Substitutions in a minibinder against a Thermotogae tail assembly chaperone

The target is a tail assembly chaperone from Thermotogae, possibly a single domain of it.

Target sequence: MKHEIITPFYRKTVRINEYNVTFKPLPGSKIFLLSPALKIAPKLEKGGIDLTTEELDAVLSLAEAVIDSWDFGPEKGEVLKVTKENIGLFQFTDLMKILTNSIMMAFPKGELEDFPEGSEKEQKTITKS

Starting binder sequence: SEEERRRRRREIVKPSVRKFKILILLVGGDPQKFAQQFNLEEIRFVIHMSELMLEILEADEEKDSEEIKEEIEEIKEYLEYFKEAEREKLAQ

The predicted pose of the binder on its target:
């Protein structure tokens, strides 16, 4: 079984409620955004009503870093800019879908498979390991 | 160096185990809900990543340390979760 190596140009579009949200891989310069999500995940499982302002800001910052584009906006008007404020307008369950896709886009697929020994990139290391 | 390579792999594996935990918790810990949100390719990707991380940790010289043993057990739990999600997806 082969898996594609994620490149910086990979994009995934997800239908969230009546909107389309396009995700991009988390930039390496923003990897620090993943660590706070572990602390808040148990709270999110229980409905997320106990999030502090700092915890909410952390999850919105991650979502802002991995949303490339969307068609989210008022029925009559321009599409809203991708910002933490506008991401925060989604209902809670939709925000959770955004966050799960954000985490999925943050996996370091190539880094595990392309460890620099011998400088070879082979798909068979995936099936071999 | 070999030691530096092993350290870099461990530094990647540990955050990836955390990402799996977060991902599972965000969908409510239910393989059926995971299968509803992600397609078969994505499910098989996290299965493959789990198997790769197990291979890396089980080949580690420190695999008998308490920290690495705990990580191995966690990944095995997540692998079972993802395989159940695969079964749910294939049954649709």
């Amino acid at each position: 079984m082969k898996h594609e190596i994620i490149t910086p140009f990979y994009r995934k579009t997800v239908r969230i409620n009546e909107y389309n949200v396009t995700f991009k891989p988390l930039p390496g310069s923003k990897i620090f955004l993943l660590s706070p999500a572990l602390k808040i995940a148990p709270k999110l499982e229980k409905g997320g009503i106990d999030l502090t302002t700092e915890e909410l800001d952390a999850v919105l910052s991650l979502a802002e870093a991995v949303i490339d584009s969307w068609d989210f906006g008022p029925e009559k008007g321009e599409v809203l800019k991708v910002t933490k404020e506008n991401i925060g307008l989604f209902q809670f369950t939709d925000l959770m879908k955004i966050l799960t896709n954000s985490i999925m886009m943050a996996f370091p697929k190539g880094e595990l498979e392309d460890f620099p020994e011998g400088s070879e990139k082979e798909q068979k290391t995936i099936t071999k390991s | 160096s070999e030691e530096e390579r092993r350290r870099r792999r461990r530094e990647i594996v540990k955050p990836s185990v955390r990402k799996f935990k977060i991902l599972i918790l965000l969908v409510g810990g239910d393989p059926q809900k995971f299968a509803q949100q992600f397609n078969l390719e994505e499910i098989r990707f996290v299965i493959h990543m789990s198997e790769l991380m197990l291979e890396i940790l089980e080949a580690d010289e420190e695999k008998d340390s308490e920290e690495i043993k705990e990580e191995i057990e966690e990944i095995k739990e997540y692998l079972e979760y993802f395989k159940e999600a695969e079964r749910e997806k294939l049954a649709q």

Every structure and outcome described here is a computed prediction about the interface, and none is a laboratory measurement.

1. The first design makes R8M, R9F and F38Y in the starting binder, which serves as the baseline. In helix 1, Arg8 has no lasting target contact and Arg9 lies against the target's Phe115, while Phe38, in a binder loop, rests on the target's Thr100 and Met104. The combination is predicted to diminish binding sharply. No reliable pose emerges, and the loss cannot be assigned to any one substitution.

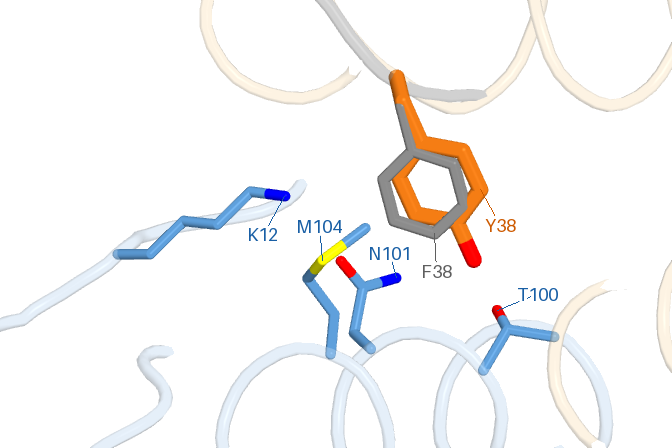
F38Y overlaid on the baseline pose near target Thr100 and Met104, with the old side chain gray, the new one orange and target residues blue. Only one of the repeated predictions is pictured each time, with dashes for its possible hydrogen bonds; some don't hold up in repeat predictions, and the text doesn't count them.

2. K19A is paired with F38L. The binder's Lys19, in helix 1, touches the target's Leu34, Ala106 and Phe107 and hydrogen-bonds to the Ala106 backbone; Phe38 covers target Thr100 and Met104. A large reduction in affinity is expected. The binder cannot be placed with confidence, and since both side chains shrink, either could be responsible.

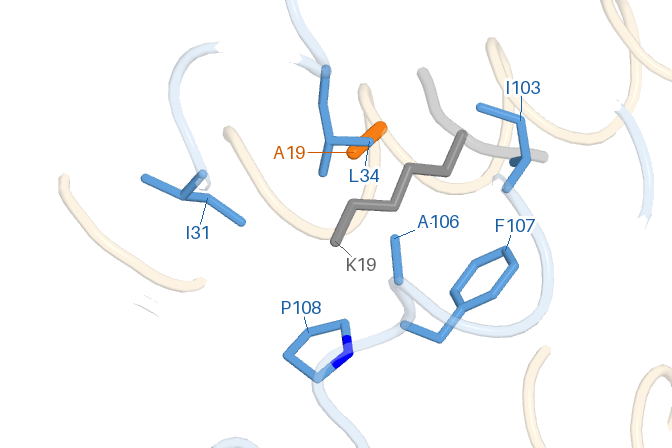
K19A overlaid on the baseline pose, with target Leu34, Ala106 and Phe107.

3. R9F, V27T and F45R come together. Binder Arg9 contacts target Phe115, Val27 only grazes target Thr100, and Phe45, in helix 3, lies against the target's His3, Phe107 and Lys109. The set is expected to hurt badly, leaving no dependable pose. An arginine at 45 would trade aromatic packing for a positive charge near the target's Lys109, a plausible cost that is not tested separately.

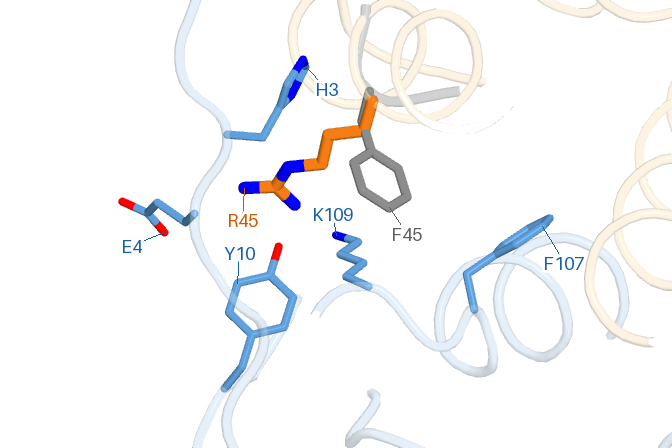
F45R overlaid on the baseline pose, with target His3, Phe107 and Lys109.

4. H48R alone replaces a helix 3 histidine that leans on the target's His3. It is predicted to diminish binding. Arg48 leaves His3 for a salt bridge with target Glu113, and binder Met49 gains contact with target Phe107. In this setting the new ion pair may be too exposed to water to repay the lost packing.

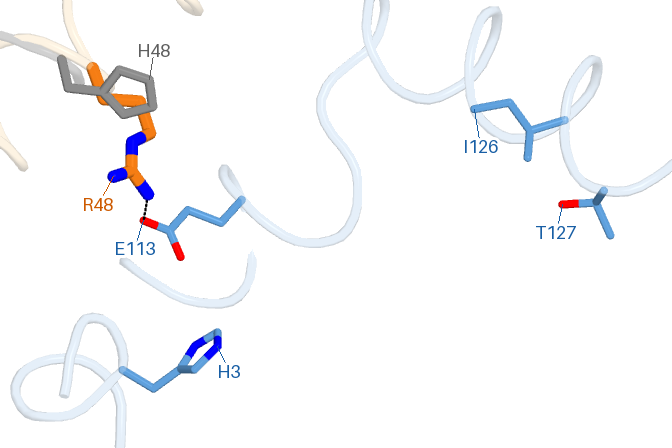
H48R with target His3 and Glu113.

5. F38L is made by itself, at the binder loop position that covers target Thr100 and Met104. Affinity is expected to be greatly reduced, and no trustworthy pose is found. Leucine is hydrophobic but lacks the broad, flat ring of phenylalanine, which suggests that shape and size matter on this patch. This substitution would be enough to account for the result of design 2.

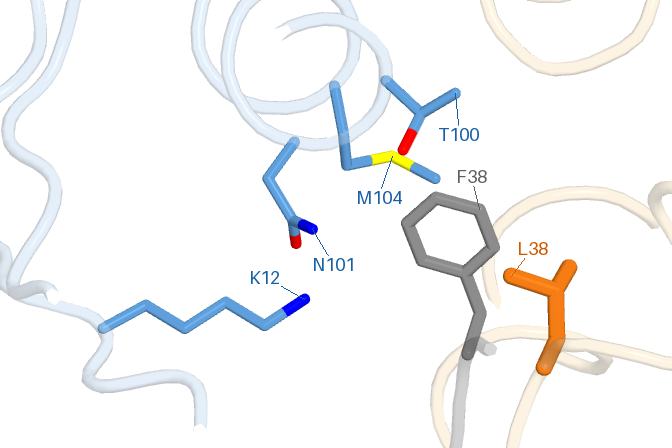
F38L overlaid on the baseline pose, with target Thr100 and Met104.

6. The next design combines R9T, R18Q and E42Q. Binder Arg9 and Arg18 touch target Phe115 and Leu38, respectively, and Glu42 in helix 3 forms a salt bridge with Lys12 on a target strand. Together they are predicted to diminish binding severely. The pose becomes uncertain. Neutral glutamine cannot keep the ion pair with Lys12, but the two lost arginines may matter as well.

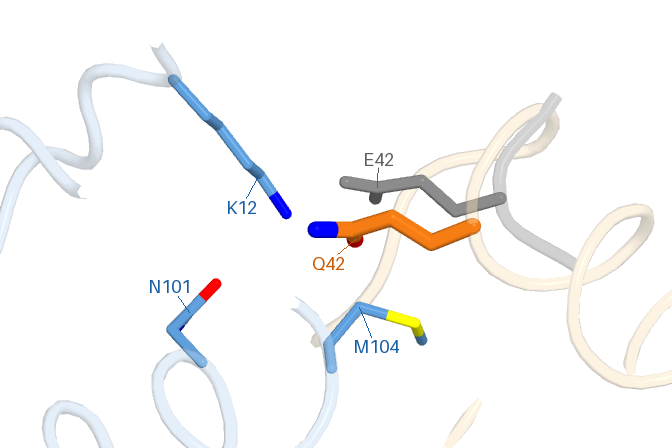
E42Q overlaid on the baseline pose, with target Lys12, Asn101 and Met104.

7. I22S, L23M and L26K alter a hydrophobic stretch of binder helix 1. Ile22 contacts the target's Ala37, Leu38, Ala41 and Ile103; Leu23 its Thr100, Ile103 and Phe107; and Leu26 its Leu44, Leu99 and Thr100. The substitutions are expected to hurt greatly, and the complex has no credible pose. A small polar serine and a charged lysine probably suit these nonpolar helical surfaces poorly, although their individual effects are unknown.

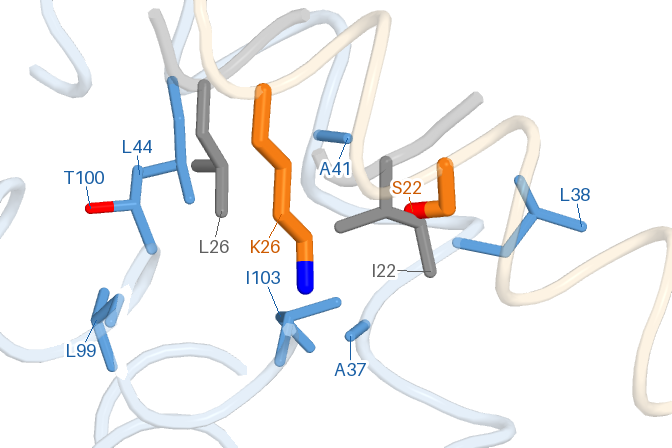
I22S and L26K overlaid on the baseline pose, with target Leu38, Ala41, Leu44, Leu99 and Ile103.

8. G28Q, E41M and R44A affect more peripheral binder residues. Gly28, in a loop, brushes target Glu45; in helix 3, Glu41 sits near the like-charged target Glu4, and Arg44 hardly reaches target His3. The prediction is for strongly diminished binding, with no settled pose. The contacts do not explain this, since little is given up and a possible repulsion is removed. The loop may need glycine's backbone freedom.

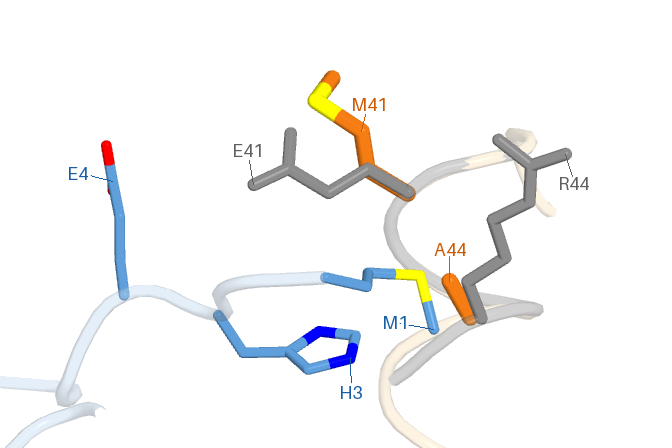
E41M and R44A overlaid on the baseline pose, with target Met1, His3 and Glu4.

9. K19N alone replaces the binder lysine that touches target Leu34, Ala106 and Phe107 and bonds to the Ala106 backbone. It is expected to reduce affinity steeply. No confident placement is obtained. Asparagine is a poor helix former and holds its polar amide close to the backbone, so it may fit badly in a helix facing this largely nonpolar patch.

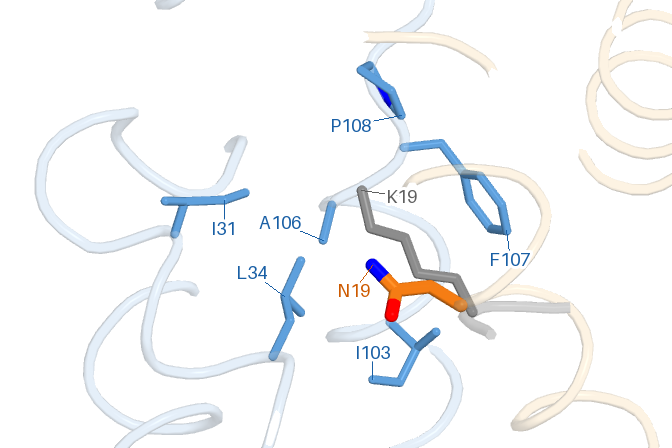
K19N overlaid on the baseline pose, with target Leu34, Ala106 and Phe107.

10. R9Q, L25F and R44E are introduced together. Binder Arg9 rests on target Phe115, Leu25 in helix 1 on target Ala41 and Pro42, and Arg44 skims target His3. This design is expected to hurt considerably and yields no reliable pose. Added bulk at 25 and the altered charges are all possible causes. The starting binder remains the baseline.

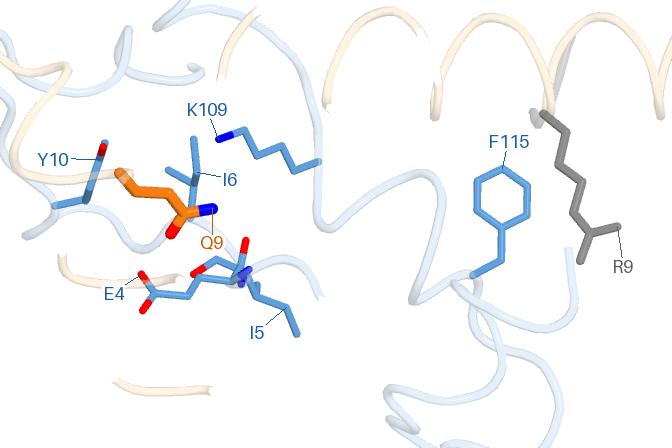
R9Q overlaid on the baseline pose, with target Tyr10, Lys109 and Phe115.

11. K19A is now paired with E55R. Binder Lys19 has its contacts with target Leu34, Ala106 and Phe107, including the backbone hydrogen bond, whereas Glu55 in helix 3 has no steady partner. The pair is predicted to boost binding greatly and becomes the baseline. The pose shifts, with Ala19 against target Leu38 and Phe107 and Arg55 still making no lasting contact. Binder Arg7 gains a salt bridge to target Glu111, Phe45 reaches target Leu112, and Val46 reaches target Phe107; binder Arg9 and Ile12 leave target Phe115 and Leu112, respectively. A small, helix-favoring alanine may let the binder settle closer, while Arg55 could act through overall charge. Neither is tested alone.

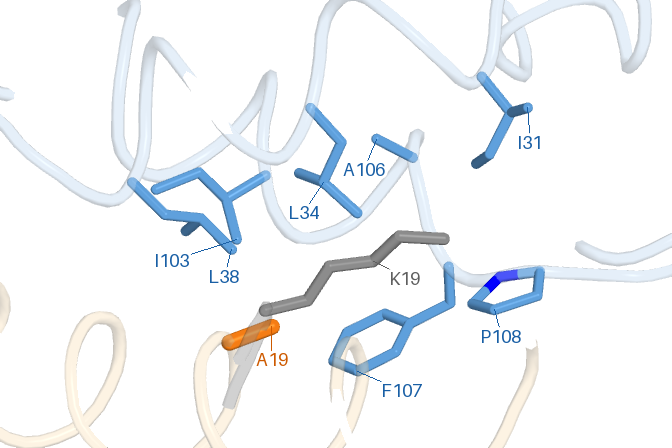
K19A with target Leu34, Leu38, Ala106 and Phe107.

12. F38Y, R44K and F45I are made on this baseline. Binder Phe38 covers target Thr100 and Met104, Arg44 grazes target His3, and Phe45 spans the target's His3, Ile5, Ile6, Phe107 and Leu112. Affinity is expected to be much reduced. Tyr38 keeps only Met104, Lys44 has no steady contact, and Ile45 touches only target Lys109. Binder Arg7 and Ile12 also lose target Glu111, and Ser16 loses target Phe107. Isoleucine seems too small to bridge the phenylalanine's partners, though the tyrosine hydroxyl may share the blame.

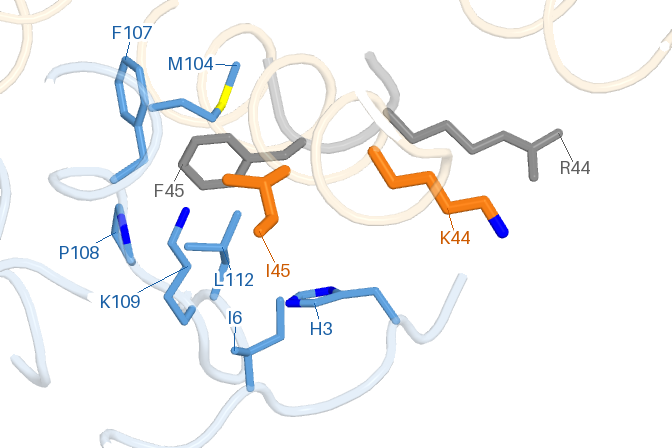
F45I and R44K with target His3, Ile6, Phe107, Lys109 and Leu112.

13. L23R, L26V and E42D follow. Binder Leu23 lies on target Thr100, Ile103 and Phe107, Leu26 on target Leu99 and Thr100, and Glu42 touches target Met104 while pairing with target Lys12. They are predicted to diminish binding drastically, with no well-defined pose. Arginine would bring charge into a hydrophobic contact, and valine and aspartate both have shorter reach; any of these could contribute.

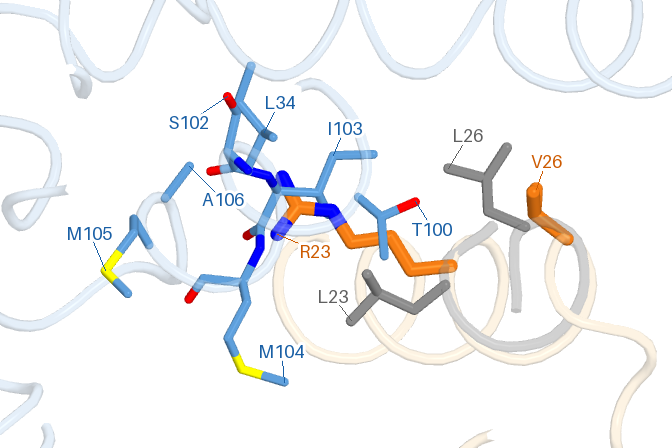
L23R and L26V overlaid on the baseline pose, with target Thr100, Ile103 and Met104.

14. L25M changes only the binder leucine that, in the shifted pose, lies against target Glu45. It is expected to hurt. Met25 keeps that contact, and binder Ile56 gains target Phe115, but binder Val46 loses target Phe107. The more flexible methionine finds no new partner and may hold this edge of the interface less firmly.

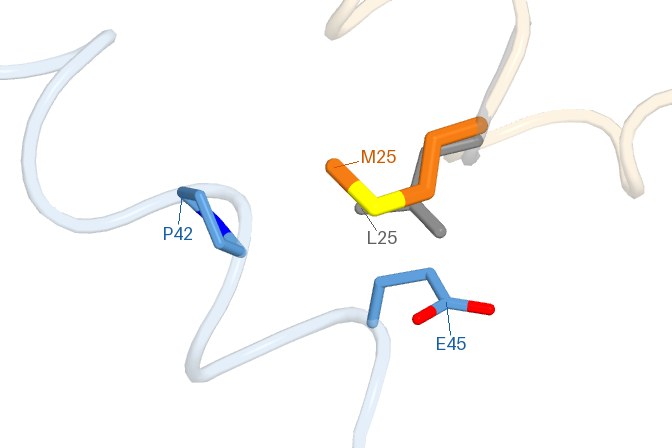
L25M with target Pro42 and Glu45.

15. S16A, L26I and F38I are combined. Binder Ser16 touches target Phe107, Leu26 touches target Leu99 and Thr100, and Phe38 touches target Thr100 and Met104. The expected result is a large reduction in affinity, and the pose is again unresolved. Loss of the ring at 38 is a likely contributor, given design 5, but the other substitutions are not cleared.

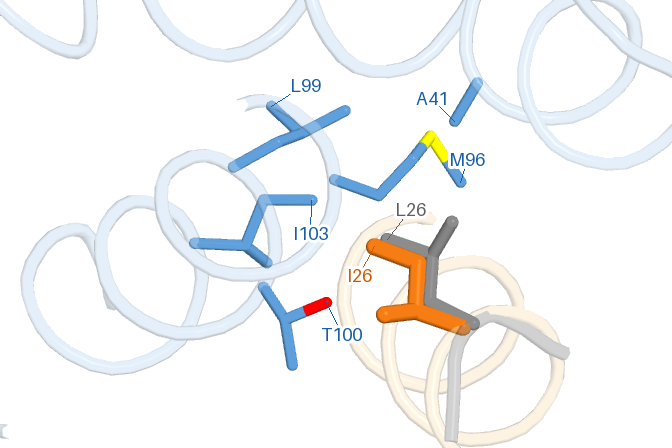
L26I overlaid on the baseline pose, with target Met96, Leu99 and Thr100.

16. L25I alone replaces the binder leucine beside target Glu45 with its isomer. It is predicted to boost binding and is carried into the baseline. Ile25 retains Glu45 and adds target Leu44, while binder His48 gains target Leu112. Branching close to the backbone appears to suit this spot better than leucine's shape or methionine's flexible chain.

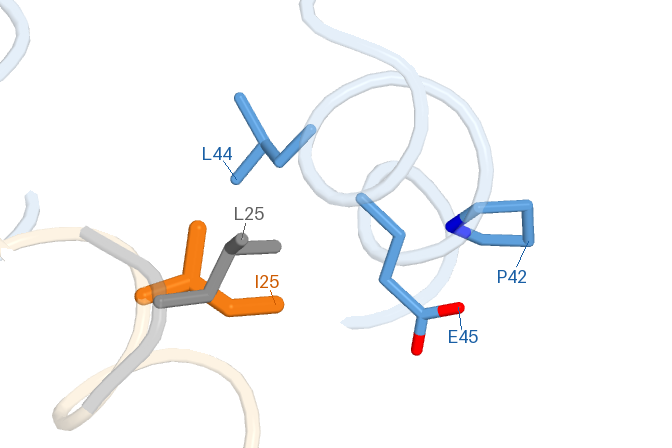
L25I with target Pro42, Leu44 and Glu45.

17. I12L, P15L and H48R are made together. In binder helix 1, Ile12 touches target Glu111, and Pro15 only brushes target Leu34, Ser35, Leu38 and Pro108. His48 hydrogen-bonds to target His3 and lies against it, Leu112 and Phe115. The set is expected to enhance affinity and becomes the baseline. Leu12 keeps Glu111, Leu15 settles on Leu34 and Ser35, and Arg48 has no steady contact. Binder Arg9 gains a salt bridge to target Glu117, and Met49 and Leu52 gain target Phe107 and Glu113, respectively. Binder Arg8 loses its salt bridge to target Glu111, Arg18 leaves target Leu38, and Glu41 loses a hydrogen bond to the target's Glu4 backbone. Replacing proline may both steady the helix and improve packing. That is an attractive explanation, since H48R alone was unfavorable in design 4, but P15L is not isolated.

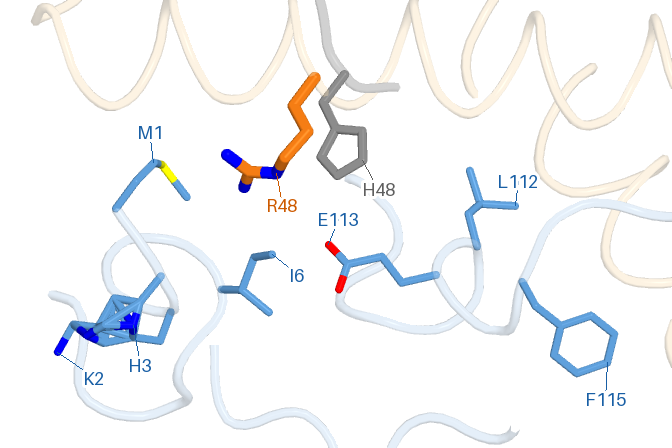
H48R with target His3, Leu112, Glu113 and Phe115.

18. E2L is paired with M49R. Binder Glu2, at the start of helix 1, has no stable target contact, and Met49 in helix 3 rests on target Phe107. The pair is expected to hurt severely, and no convincing pose remains. Placing a charge in the nonpolar packing around Phe107 is the likelier cause, although E2L may contribute.

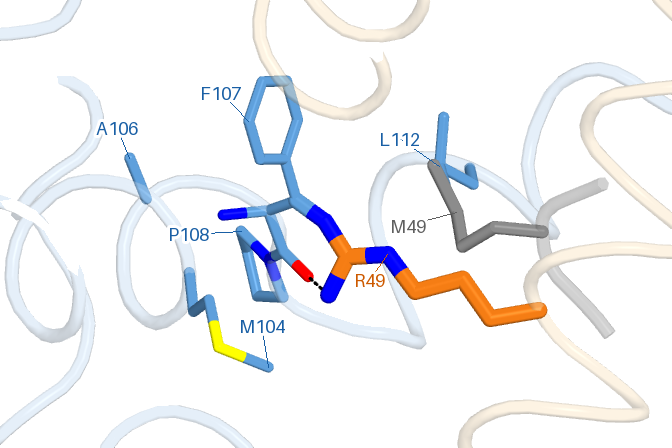
M49R with target Met104, Phe107 and Leu112.

The best design overall is design 17, which carries I12L, P15L, K19A, L25I, H48R and E55R. Its interface is modelled with confidence, and its predicted binding is far stronger than that of the starting binder.

Final binder sequence: SEEERRRRRRELVKLSVRAFKILIILVGGDPQKFAQQFNLEEIRFVIRMSELMLRILEADEEKDSEEIKEEIEEIKEYLEYFKEAEREKLAQ

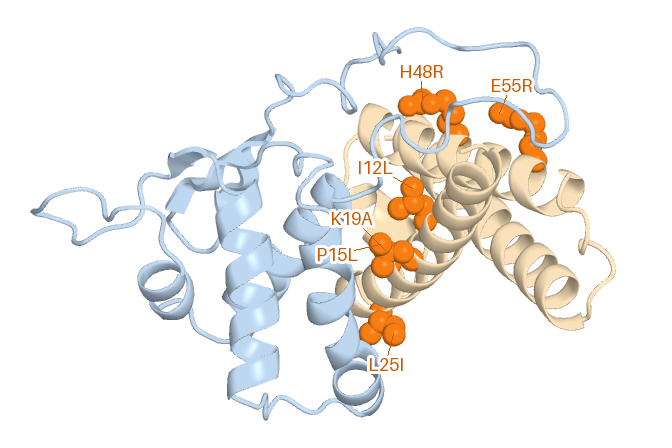
The final complex, with the target pale blue, the binder pale orange and side chains that differ from the start shown as orange spheres.

The predictions favor a binder that covers the target's hydrophobic helical surface and the neighboring Phe107 loop with closely fitted nonpolar side chains. In binder helix 1, Ile22, Leu23 and Leu26 together cover target Leu38, Ala41, Leu44, Leu99, Thr100 and Ile103. Isoleucine is preferred at binder position 25, beside target Leu44 and Glu45. The best design also has leucine at 15, against target Leu34 and Ser35, and a small alanine at 19, although each arrived with other substitutions.

Target Phe107 is surrounded by binder Ser16, Ala19, Phe20, Phe45 and Met49. The predictions favor keeping phenylalanine at binder position 45, which also reaches target Ile5 and Ile6, and at 38, over target Thr100 and Met104. Around this core, complementary charges pair binder Glu42 with target Lys12, binder Lys21 with target Glu45, and binder Arg9 with target Glu117.

The clearest choices to avoid, each unfavorable alone, are leucine at binder position 38, asparagine at 19 and methionine at 25. Combined substitutions also argue, less directly, against polar or charged side chains at 22, 23, 26, 45 and 49, and against shortening or neutralizing Glu42. A new salt bridge at the edge, as at binder position 48, is not by itself enough to improve predicted binding.